The starting design is a 113-residue nanobody that sits against a PBP domain-containing protein from Gammaproteobacteria, meeting it with CDR2, CDR3 and part of its framework. All structures and outcomes here are computed by a structural model: plausible predictions, but unverified.

Target: MNIKFAVAGFALWACSAFATEVVTHPAVAMDQLTVTQLRAIYSMRQQNWPDGTTIRVFVLSAKNPIHQSFAKEKLQMFPYQLDRIWQKITYSGLGSAPVVLASEQQMREVVANTEGAIGYIENSDELSKLKVIHVTQ

Starting nanobody: QVQLQESGGGLVQAGGSLRLSCAASGNPSVLKNMGWYRQAPGKEREFVAAIIDGIPPNYADSVKGRFTISRDNAKNTVYLQMNSLKPEDTAVYYCASLSEDYWGQGTQVTVSS

Residues are numbered sequentially along each chain, not by an antibody scheme. In CDR2, the binder's I52 and I55 lie against a target strand carrying R56 and F58. In CDR3, the binder's L98 and S99 hydrogen-bond to the backbone of the target loop spanning V99 to A102. The framework's Y37 and F47 meet a target helix at E109 and N113.

## Candidate 1: N33L

The binder's N33, in CDR1, grazes the target's V99 and V100. Compared with the starting design, N33L produces looser predicted binding. Leucine rests against target V99, but binder S99 loses its hydrogen bond to the target's V100 backbone, suggesting that added bulk disturbs CDR3.

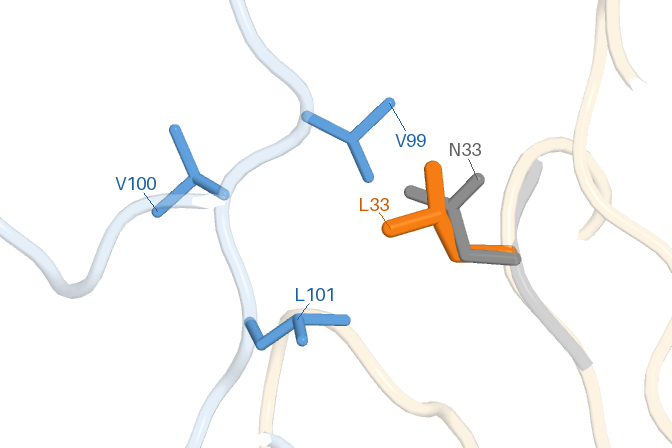
N33L beside target V99, V100 and L101, with the old side chain gray, the new one orange and target residues blue. Throughout, dashed lines are the polar contacts of just the one model drawn; the text goes by what most predictions agree on, which may be fewer bonds.

## Candidate 2: P56W

The binder's P56, in CDR2, only brushes the target's R56. When P56W is modeled, the complex is destabilized. Tryptophan lies against that arginine, but binder I55 loses contact with target R56 and F58, and binder N58 loses its hydrogen bond to target T114. The new contact apparently comes at its neighbors' expense.

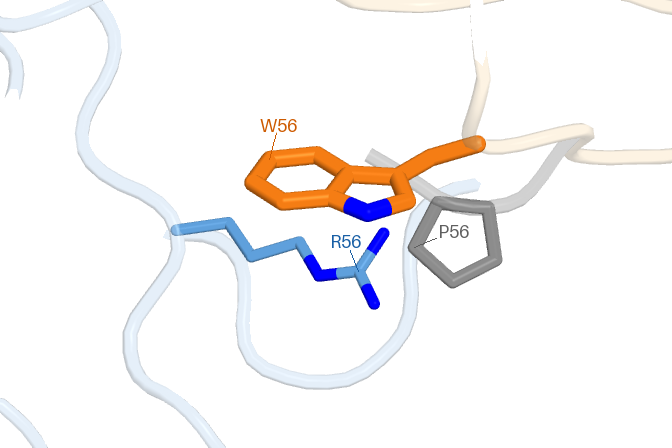
P56W beside target R56.

## Candidate 3: L98K

In CDR3, the binder's L98 leans on target Q106 and shares a backbone hydrogen bond with target A102. L98K is predicted to reduce affinity sharply. The model cannot place this variant reliably; a charge may be poorly tolerated near the target's nonpolar L101 and V110.

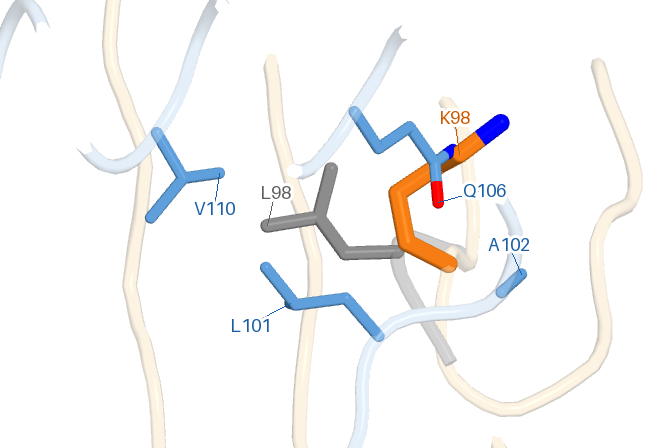
L98K, overlaid on the earlier pose, with target L101, A102, Q106 and V110.

## Candidate 4: N58Y

The binder's N58, in CDR2, contacts target N113 and T114, hydrogen-bonding to the latter. For predicted binding, N58Y is very harmful. No dependable arrangement emerges, perhaps because the ring is too large for this spot at the helix end.

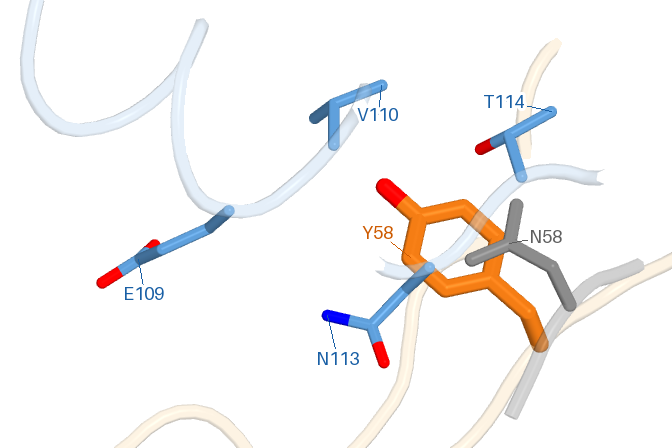
N58Y with target E109, V110, N113 and T114.

## Candidate 5: P56V

Valine replaces the binder's P56 and its faint contact with target R56. Predicted binding by the P56V variant falls far behind that of the running best. Its placement is uncertain, so contacts offer no explanation, though a branched residue may suit the loop's shape poorly.

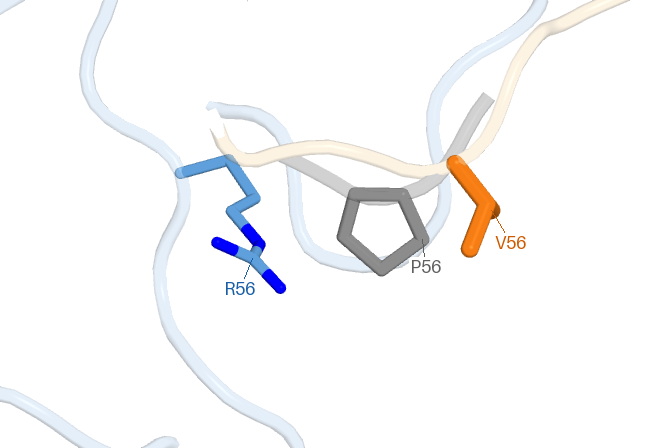
P56V beside target R56.

## Candidate 6: N58V

Valine replaces the binder's N58, which touches target N113 and hydrogen-bonds to target T114. N58V produces tighter predicted binding and becomes the running best. Valine touches both residues without the hydrogen bond. A compact nonpolar group probably fits where tyrosine does not, and costs less to remove from water than an amide.

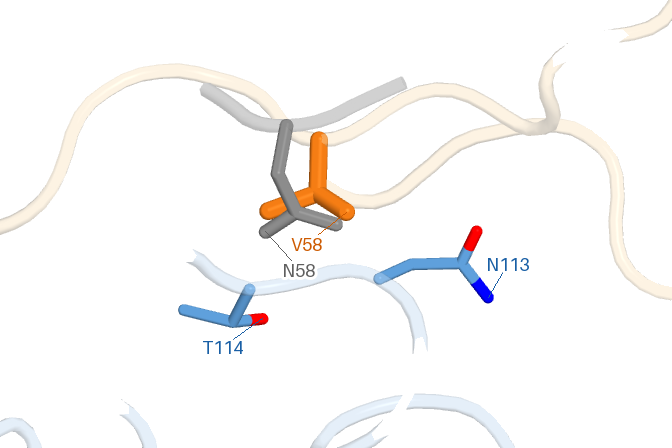
N58V with target N113 and T114.

## Candidate 7: N33F

The binder's N33 now lightly touches target V99. When N33F is modeled, the complex is strongly destabilized. The ring contacts that valine, but binder I52 leaves target F58, and the hydrogen bond from binder S99 to target V100 disappears. As with leucine, crowding is the likely cause.

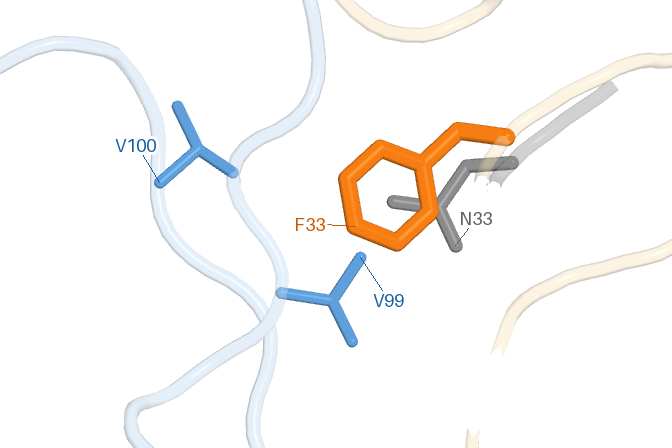
N33F beside target V99 and V100.

## Candidate 8: G54Q

The binder's G54, in CDR2, hydrogen-bonds through its backbone to target R56. G54Q is predicted to preserve affinity roughly unchanged, and is not carried forward. Glutamine bonds to target S96 instead, apparently an even exchange.

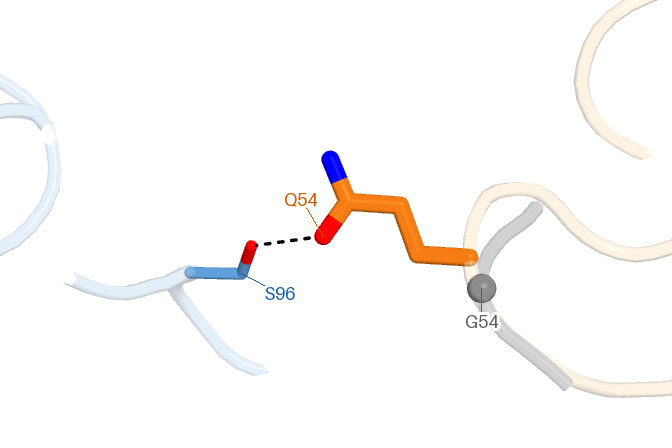
G54Q beside target S96.

## Candidate 9: L98G

This mutation removes the binder's L98 side chain, which rests on target Q106 while its backbone pairs with target A102. For predicted binding, L98G is severely harmful. The model finds no trustworthy placement. Glycine could still make the backbone bond, so leucine probably matters for filling space and steadying the loop.

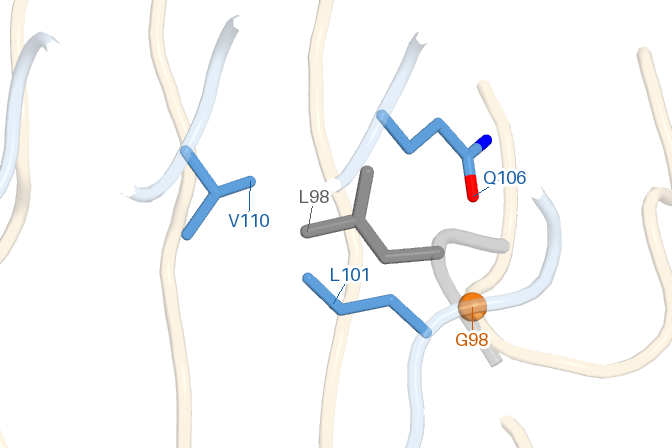
L98G, overlaid on the earlier pose, with target L101, Q106 and V110.

## Candidate 10: D101G

The binder's D101, in CDR3, sits against target A102. Predicted binding by the D101G variant surpasses that of the running best, so it joins N58V. Glycine hardly reaches the alanine, and contacts alone do not explain the gain. Removing a charge from beside a nonpolar residue may help.

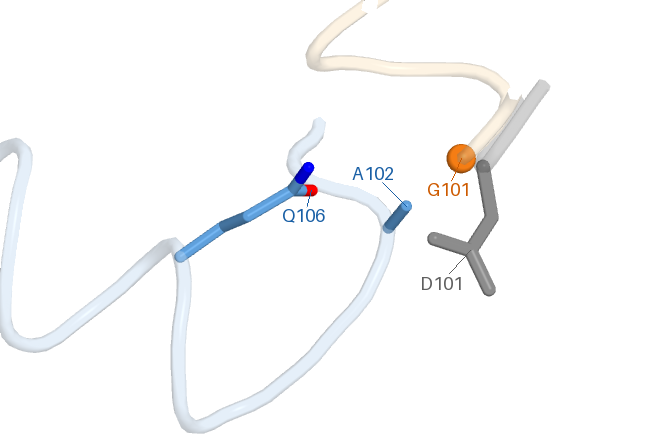
D101G with target A102 and Q106.

## Candidate 11: P56Q

Glutamine replaces the binder's P56, still at the fringe of target R56. P56Q produces much looser predicted binding. Glutamine finds no lasting partner, while binder I55 trades target F58 for T114. As with tryptophan, the substitution seems to pull I55 off the aromatic ring.

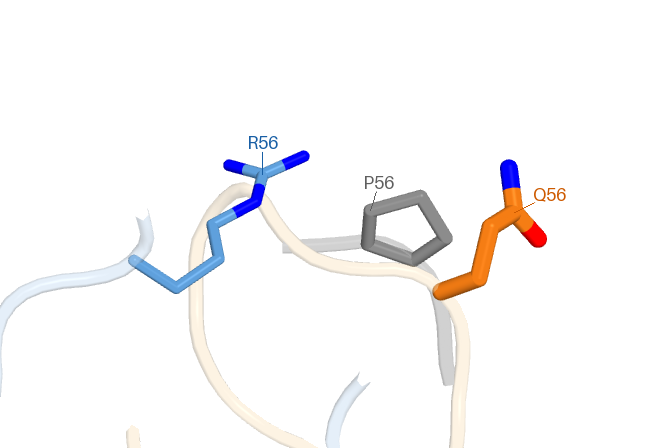
P56Q beside target R56.

## Candidate 12: N33F

Phenylalanine again replaces the binder's N33, which skims target V99 and V100, this time with D101G present. When N33F is modeled, the complex is greatly destabilized. No reliable placement results, consistent with too little room here.

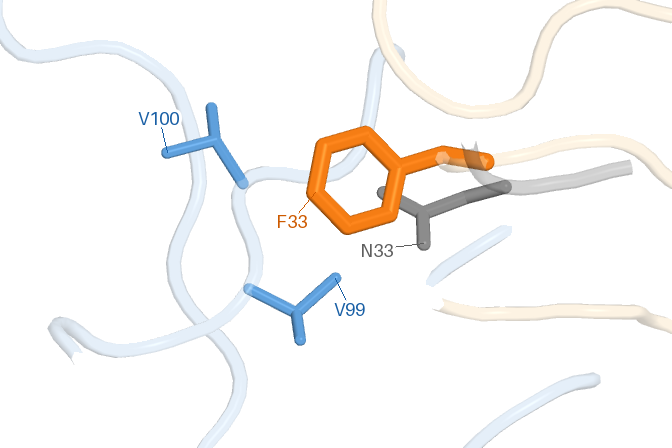
N33F beside target V99 and V100.

## Candidate 13: E100F

The binder's E100, in CDR3, makes marginal contact with target A102. E100F is predicted to reduce affinity. Phenylalanine's contact is equally marginal, leaving the loss unexplained, though the ring may simply remain exposed to water.

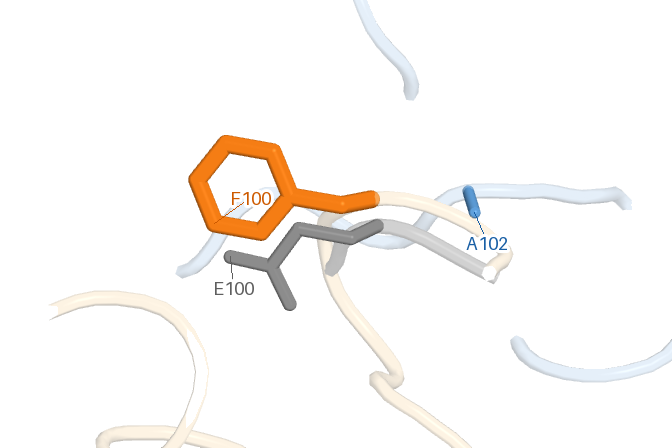
E100F beside target A102.

## Candidate 14: P56G

Glycine replaces the binder's P56, whose only contact is a glancing one with target R56. For predicted binding, P56G is beneficial, and it joins the running best. Glycine makes no persistent contact. Binder I55 adds target T114 while keeping F58, although binder V58 leaves target N113. Since tryptophan, valine and glutamine all fare poorly, the loop may need a backbone shape that proline tolerates and glycine adopts more easily.

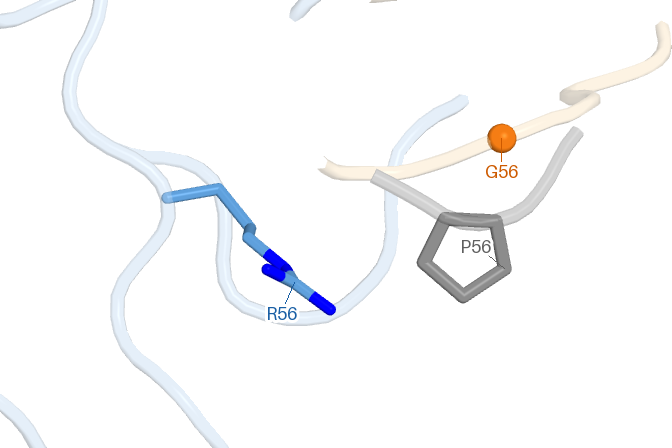
P56G beside target R56.

## Candidate 15: L98F

The binder's L98 now engages mainly through its backbone bond with target A102. Predicted binding by the L98F variant trails that of the running best. Phenylalanine keeps that bond and reaches target Q106 and V110, while binder S97 bonds to target Q106 and binder V58 shifts from target T114 to N113. However, binder I52 loses target F58, and binder G54 loses target R56. The larger ring seems to lever CDR2 away.

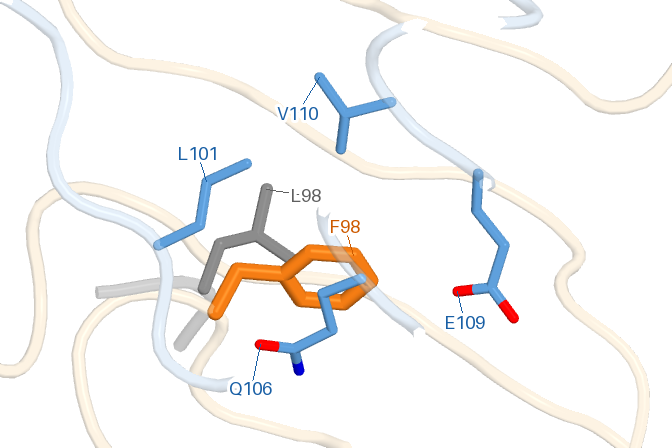
L98F with target L101, Q106, E109 and V110.

## Candidate 16: I55N

The binder's I55 spans target R56, F58 and T114. I55N produces far looser predicted binding. Asparagine touches and hydrogen-bonds to the arginine but abandons the other two, suggesting that a polar bond cannot replace nonpolar coverage here.

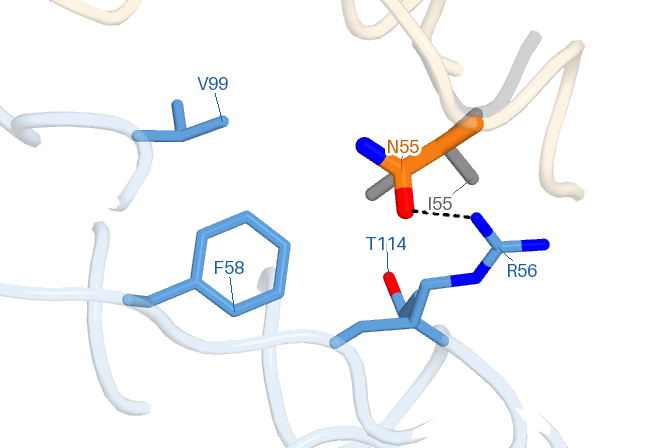
I55N with target R56, F58, V99 and T114.

## Candidate 17: I55F

Phenylalanine replaces the binder's I55 against target R56, F58 and T114. When I55F is modeled, the complex is markedly destabilized. The ring keeps the first two and reaches target V99 instead of T114, while binder G54 loses its bond to target R56. Shape appears to matter as well as hydrophobicity.

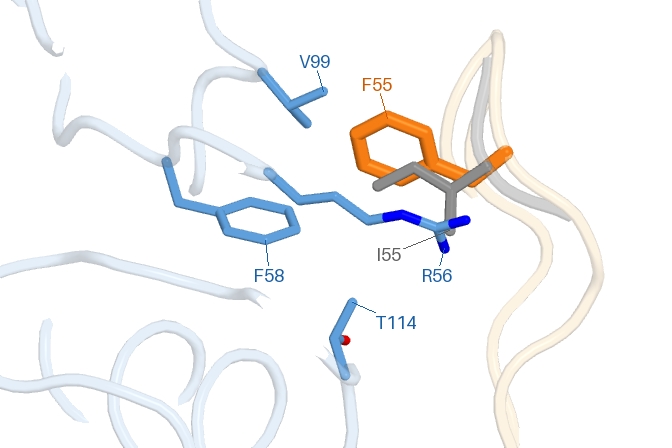
I55F with target R56, F58, V99 and T114.

## What the target asks of a binder

The best design overall combines P56G, N58V and D101G. Its interface is confidently modeled, and its predicted binding far exceeds that of the start.

Final nanobody: QVQLQESGGGLVQAGGSLRLSCAASGNPSVLKNMGWYRQAPGKEREFVAAIIDGIGPVYADSVKGRFTISRDNAKNTVYLQMNSLKPEDTAVYYCASLSEGYWGQGTQVTVSS

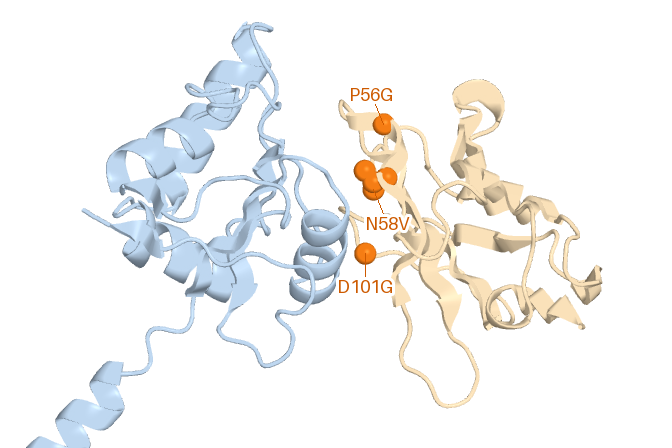
The final complex, with the target pale blue, the binder pale orange and mutated side chains as orange spheres.

The predictions favor medium-sized aliphatic side chains at the core: the binder's I52 and I55 over target F58, V58 against target T114, and leucine at binder position 98. Hydrogen bonds frame these contacts, joining binder G54, L98, S99 and Y37 to target R56, A102, V100 and E109, respectively. Binder F47 covers target E109 and N113. The framework residues and I52 are untested, as is the possible repulsion between binder E44 and target E126.

Elsewhere in the binder, the predictions favor glycine at 56 and 101 and the native asparagine at 33. They disfavor aromatic rings at 33, 55, 56, 58, 98 and 100, asparagine at 55, and lysine or glycine at 98. Above all, they discourage gaining a local contact at the cost of CDR2's hold on target F58 or CDR3's bonds to the target backbone.